The target, a bacterial DNA-binding transcriptional regulator of the MarR family, has the sequence: MSMRKMNVSSGEAWIGYSLKITQHRLRQRLEAELAGTGVSAAQNAVLLAIDENPQISNASLARAAFVTPQSMQGMLVTLERDGFITRTPHPEHGRIIMTELTDKGKAAARAGIIAAETVERRMLSGLTGDETRLLDSLLRRCADALEGE

The starting binder, a nanobody of 125 residues, has the sequence: QVQLQESGGGLVQAGGSLRLSCTTSGFTSGIRAVSWFRQAPGEEREFVGEIRSSLGIERYADSVKGRFTISRDNAKNTFYLQMNSLKTEDTAVYYCARLPPGVTLGTSPEYFDPWGQGTQVTVSS

Backbone model:
Amino acid sequence: MSMRKMNVSSGEAWIGYSLKITQHRLRQRLEAELAGTGVSAAQNAVLLAIDENPQISNASLARAAFVTPQSMQGMLVTLERDGFITRTPHPEHGRIIMTELTDKGKAAARAGIIAAETVERRMLSGLTGDETRLLDSLLRRCADALEGE
Amino acid sequence: QVQLQESGGGLVQAGGSLRLSCTTSGFTSGIRAVSWFRQAPGEEREFVGEIRSSLGIERYADSVKGRFTISRDNAKNTFYLQMNSLKTEDTAVYYCARLPPGVTLGTSPEYFDPWGQGTQVTVSS
């Protein structure tokens, strides 16, 4: 598949590549901000999802972390082993597993929110409020256009 | 299915106070985090504030800092928006919304689903 050129005043640019670079740098910076917490960005998303809903399904967790359900199961084992979560049977519905954050897990989740705010602020620091709102709107429209249906 | 319902809206004079409720249902353990938004006529939905009660985190839009407080009733699966020192500019329909799973920043309304039907707050001069 050939790449389509856009006619822009500053030369050749592909918005898709700009998105790829931006996402990559965002992820790298977030991982650096999380380095002292003992969790990756994907694990942090899982901790936040569990804290918001202790009965969240593995399928929903996998979607939140952008991983397969099989990978999610392994991640939960690791998080429990490393002391970030506990997993116990539901007291009234014994086949349902309740997942809760430990104090260590909550501390990591809080650090993840602070890290995300720090990275977001840095990423947007050269933009006005109007530019930020426009960027968000444009990205949403692009994402909607790519939604499969 | 988790459902959200706002209540407590009404007419109040400028300088007055009002407390809105967001009751969650259809989930036995309850949710622990919500965001509040508002929408004035002809405007887009605007972030008001967010609480992640289990993590002890509260965030507020600059326009309401110091005047609005979000809290959770541990016993009732209910969140509150306490609005003090109300201004005519606070007139809007107020909504609560559940944060999408695993989202660290939930300020854009387009990322939230489901929403409640909203409750009208009217601040008269």

The site is largely helical, with nonpolar target residues such as L48, I113 and A116 set among charged ones such as D51, E52, R110 and E117. All three binder loops, CDR1, CDR2 and CDR3, reach it. Nanobody positions are numbered sequentially, not by an antibody scheme. Every structure here is predicted, and every binding outcome is computed from those structures rather than measured.

## Round 1: V103K and Y111N

With V103K and Y111N in CDR3, the binder is predicted to associate less readily than the starting design. Binder V103 only grazes target L48, and binder Y111 has no stable partner, so these contacts explain little. The variant cannot be placed reliably, and the starting design remains the running best.

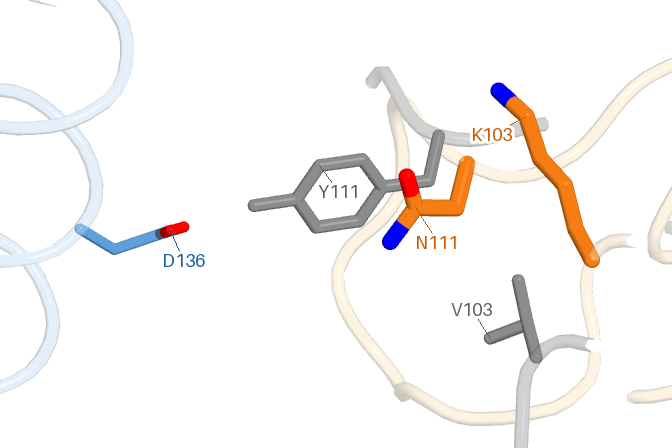
V103K and Y111N with target D136, showing old side chains in gray, new ones in orange and target residues in blue. These views use one predicted model apiece and draw its polar contacts as dashes; the text counts only contacts that most of the models share.

## Round 2: T104Y

The CDR3 mutation T104Y pushes predicted binding upward. Threonine rests against target L48 and A116. Tyrosine keeps both, adds L30, N44 and G112, and hydrogen-bonds to N44 and the backbone of A41. Elsewhere, binder Y111 comes to lie against target R140. The ring probably fills space among the helices that threonine is too short to reach. T104Y is carried forward.

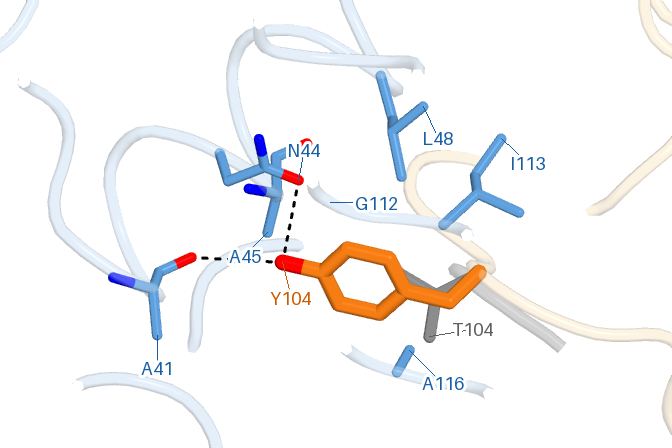
T104Y among target A41, N44, L48, G112 and A116.

## Round 3: P101T and L105V

The variant with P101T and L105V in CDR3 is expected to engage the target far less strongly than the running best. Beforehand, binder P101 meets target I56, and binder L105 lies along target E117 and E120; afterwards, no dependable pose emerges. Losing proline may loosen the loop, and valine may be too short, but the two effects cannot be separated.

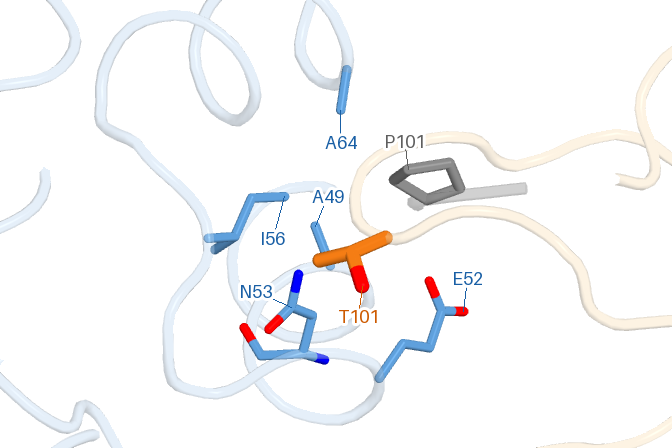
P101T overlaid on the earlier pose, near target E52, I56 and A64.

## Round 4: L105I

Modelled against the target, variant L105I shows essentially no change in affinity. Isoleucine retains leucine's contacts with target E117 and E120 and adds A116, while binder E110 no longer sits near the like charge of target D144. Either isomer apparently suits the nonpolar stems of the two glutamates. The running best keeps leucine.

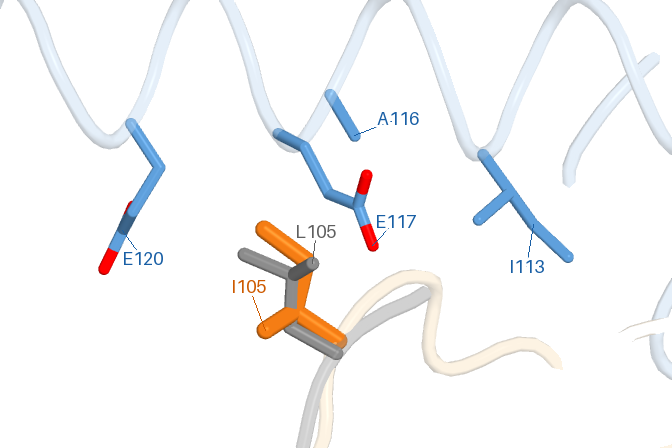
L105I beside target I113, A116, E117 and E120.

## Round 5: L55E and Y111E

Carrying L55E in CDR2 and Y111E in CDR3, the binder is predicted to associate far less readily than the running best. Binder L55 nestles against target D51, K106 and A109, with a backbone hydrogen bond to R110, and binder Y111 leans on target R140. The variant has no trustworthy pose. A carboxylate beside target D51 is a plausible liability, although the lost aromatic ring may also matter.

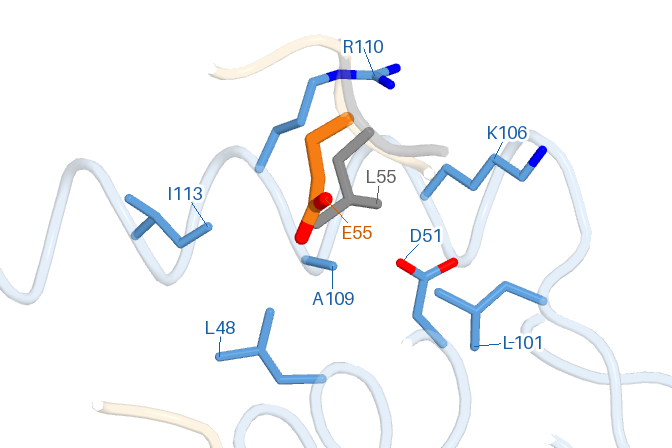
L55E overlaid on the earlier pose, among target D51, K106, A109 and R110.

## Round 6: S29L and R32Y

Together, the CDR1 mutations S29L and R32Y push predicted binding sharply downward. Binder S29 merely brushes target P54 and Q55. Binder R32, however, forms a salt bridge with target E100, hydrogen-bonds to the backbone of D51 and rests on P54. The variant's placement is uncertain, but tyrosine cannot supply that salt bridge, which may account for the loss.

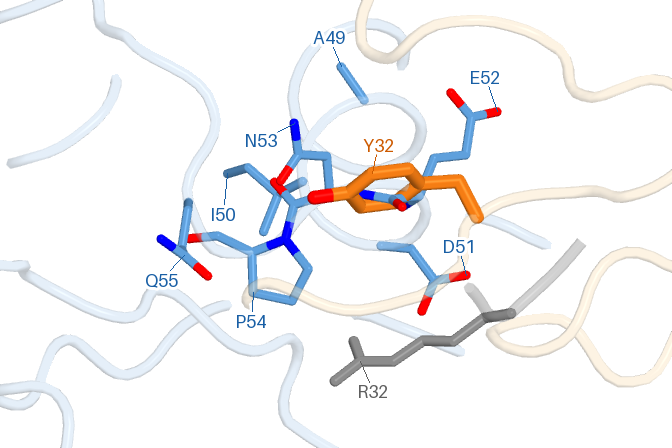
R32Y overlaid on the earlier pose, near target D51, P54 and Q55.

## Round 7: R32Y and G102K

The variant combining R32Y with G102K in CDR3 is expected to engage the target much less strongly than the running best. It again gives up the arginine that pairs with target E100, and it replaces a glycine whose backbone hydrogen-bonds to target E52. No reliable pose results. Two large losses now share R32Y, which implicates it without isolating it.

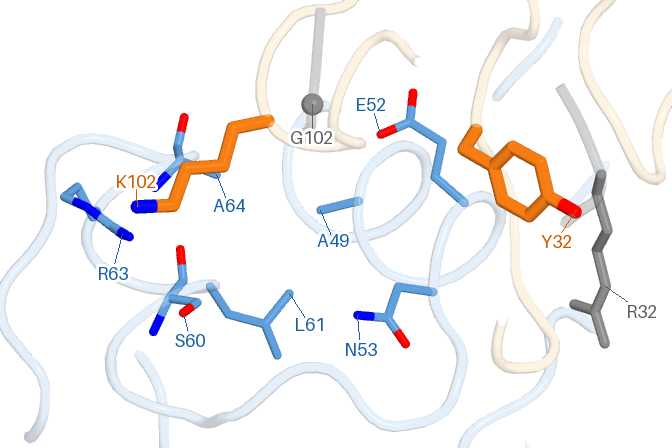
R32Y and G102K overlaid on the earlier pose, with target E52, N53, R63 and A64.

## Round 8: G102K and Y111E

For the variant with G102K and Y111E, the computed result is a loss in affinity. The original residues contact target E52 and R140, respectively, whereas neither replacement finds a lasting partner. The pose shifts: binder R52 trades its salt bridge with target E52 for one with D51 and leaves I113, binder L55 replaces I57 in packing against target R110, and binder A33 meets target E52. These new contacts apparently fail to compensate, and the running best still carries T104Y alone.

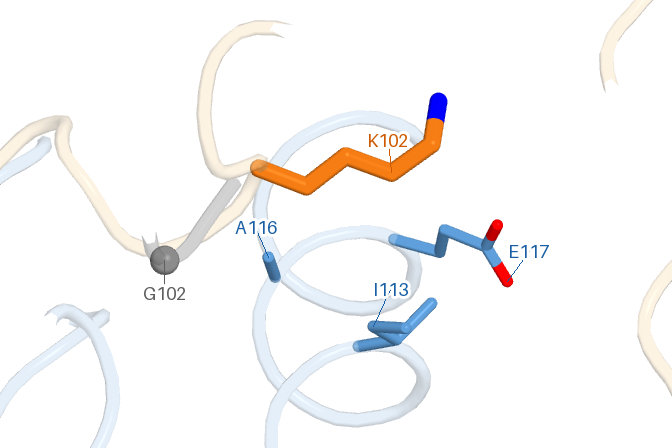
G102K with the old binder overlaid on the new pose, near target I113, A116 and E117.

## Round 9: L55K and Y104N

With L55K and Y104N, the binder is predicted to associate far less readily than the running best. Binder L55 and Y104 both pack broadly, the first around target A109 and the second around target L48 and A116. The variant cannot be positioned with confidence. Making one charged and the other small and polar probably sacrifices nonpolar burial, though the share of each is unknown.

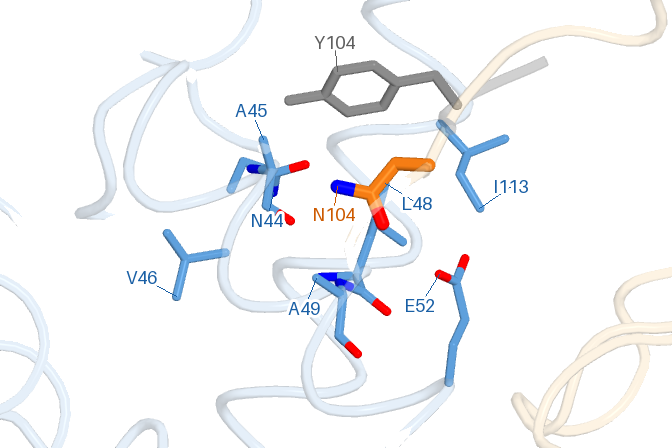
Y104N overlaid on the earlier pose, among target N44, A45, L48 and I113.

## Round 10: S29N and S54N

S29N in CDR1 and S54N in CDR2 leave predicted binding about where it was. Binder position 29 stays peripheral, skimming target Q55, H90 and M98 instead of P54 and Q55. Binder N54 preserves serine's hydrogen bond to target D51 and adds packing there, but the backbone bond between binder L55 and target R110 disappears. These small changes may cancel, and the pair is not adopted.

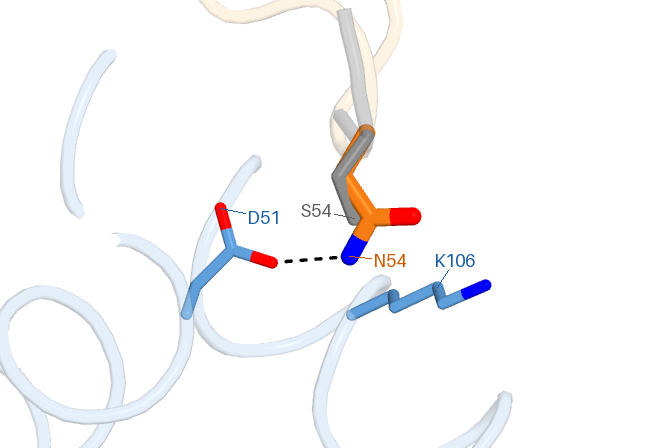
S54N beside target D51 and K106.

## Round 11: S54N and L99R

The variant pairing S54N with L99R in CDR3 is expected to engage the target more strongly than the running best. Binder N54 again adds packing to the hydrogen bond with target D51, while binder R99, like the leucine before it, scarcely reaches target E52. Binder L105 gains contact with target A116, and binder Y111 replaces S108 in hydrogen-bonding to target D136. Binder I57 loses its packing on target I113, and binder G102 its bond to target E52.

A positive charge near this acidic patch may help, but the contacts offer no clear explanation and neither mutation is tested alone. Both are carried forward.

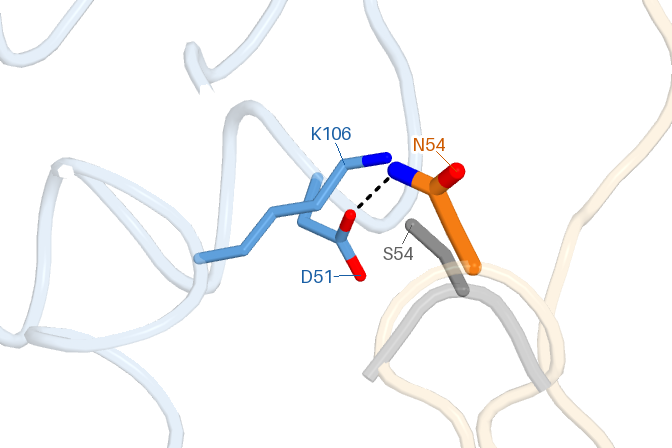
S54N with target residues D51 and K106.

## Round 12: Y104F

Modelled against the target, variant Y104F shows no appreciable change in affinity. In the current running best, binder Y104 lies against target A45, L48 and A116 without the hydrogen bonds of round 2. Phenylalanine keeps the contacts with L48 and A116, suggesting that the ring matters more than its hydroxyl. Tyrosine stays.

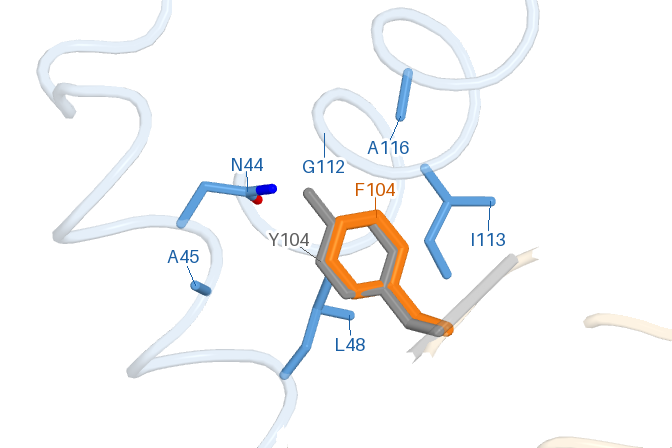
Y104F among target N44, A45, L48 and A116.

## Round 13: N54D and L105Y

Carrying N54D and L105Y, the binder is predicted to associate much less readily than the running best. At binder position 54, a hydrogen bond to target D51 gives way to a negative charge close to target D51 and E100. At position 105, tyrosine contacts target E120 instead of A116 and E117. Binder E110 also loses its salt bridge with target R140. Charge repulsion and an oversized ring could each contribute.

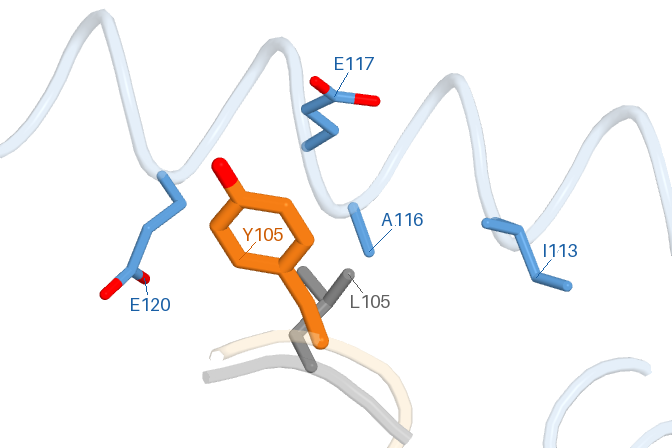
L105Y beside target I113, A116, E117 and E120.

## Round 14: A33V and L105I

A33V in CDR1 and L105I together push predicted binding upward. Binder A33 has no consistent contact, whereas valine reaches target E52. Isoleucine adds target E120 to leucine's contacts with A116 and E117. Because L105I alone makes little difference in round 4, the added packing of valine is the likelier cause, although that comparison uses an earlier background. Both mutations enter the running best.

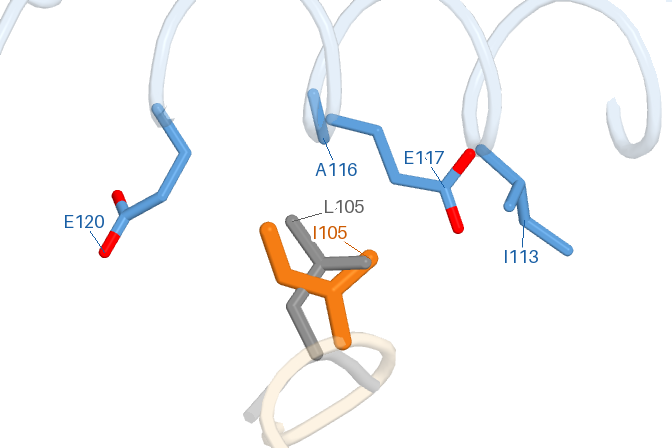
L105I with target residues I113, A116, E117 and E120.

## Round 15: F27A and R99N

For the variant with F27A in CDR1 and R99N, the computed result is a large loss in affinity. Binder F27 rests on target N53, whereas alanine, in a different overall pose, only brushes target D51. Binder position 99 remains at the fringe of target E52 but loses its charge. The ring, the charge or both may help orient the binder, and neither mutation is kept.

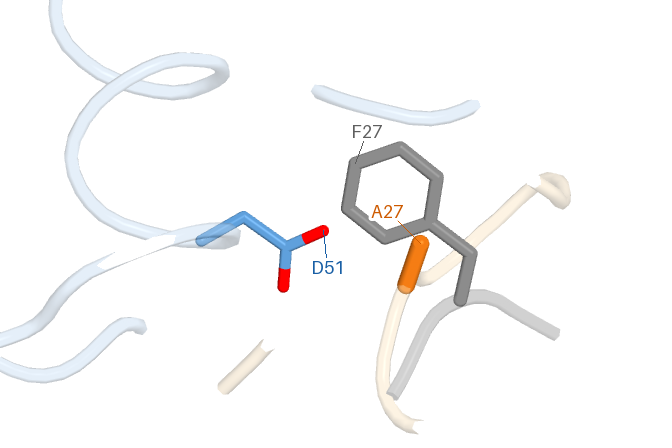
F27A with the old binder overlaid on the new pose, near target D51.

## The resulting design

The best design overall carries A33V, S54N, L99R, T104Y and L105I, and is predicted to bind far better than the start, with a confidently modelled interface. Its sequence is: QVQLQESGGGLVQAGGSLRLSCTTSGFTSGIRVVSWFRQAPGEEREFVGEIRSNLGIERYADSVKGRFTISRDNAKNTFYLQMNSLKTEDTAVYYCARRPPGVYIGTSPEYFDPWGQGTQVTVSS

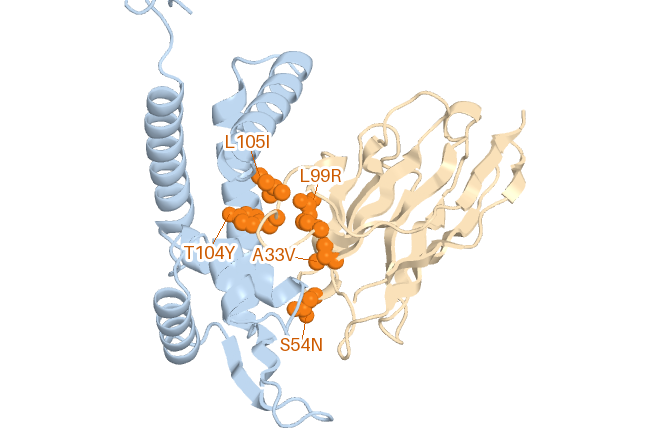
The whole final complex, with the target in pale blue, the binder in pale orange and side chains that differ from the start as orange spheres.

The predictions favor an aromatic ring at binder position 104, against target L48 and A116, and leucine or isoleucine at 105, along the helix bearing target E117. Around the acidic target residues D51, E52 and E100, they favor positive or neutral binder side chains: R32 for its salt bridge, a neutral hydrogen-bonding residue at 54, nonpolar V33 and L55, and possibly R99 for its charge. Salt bridges from binder R59, R98 and E110 to target E117, E52 and R140, respectively, support the modelled interface, though no round tests them.

The predictions disfavor acidic residues at binder position 54, either charge at 55, a small polar residue at 104, valine or tyrosine at 105, and the replacements tried for F27, R32, R99, P101, G102, V103 and Y111. Each of these cautions rests on paired mutations, so it applies more firmly to the pair than to either member.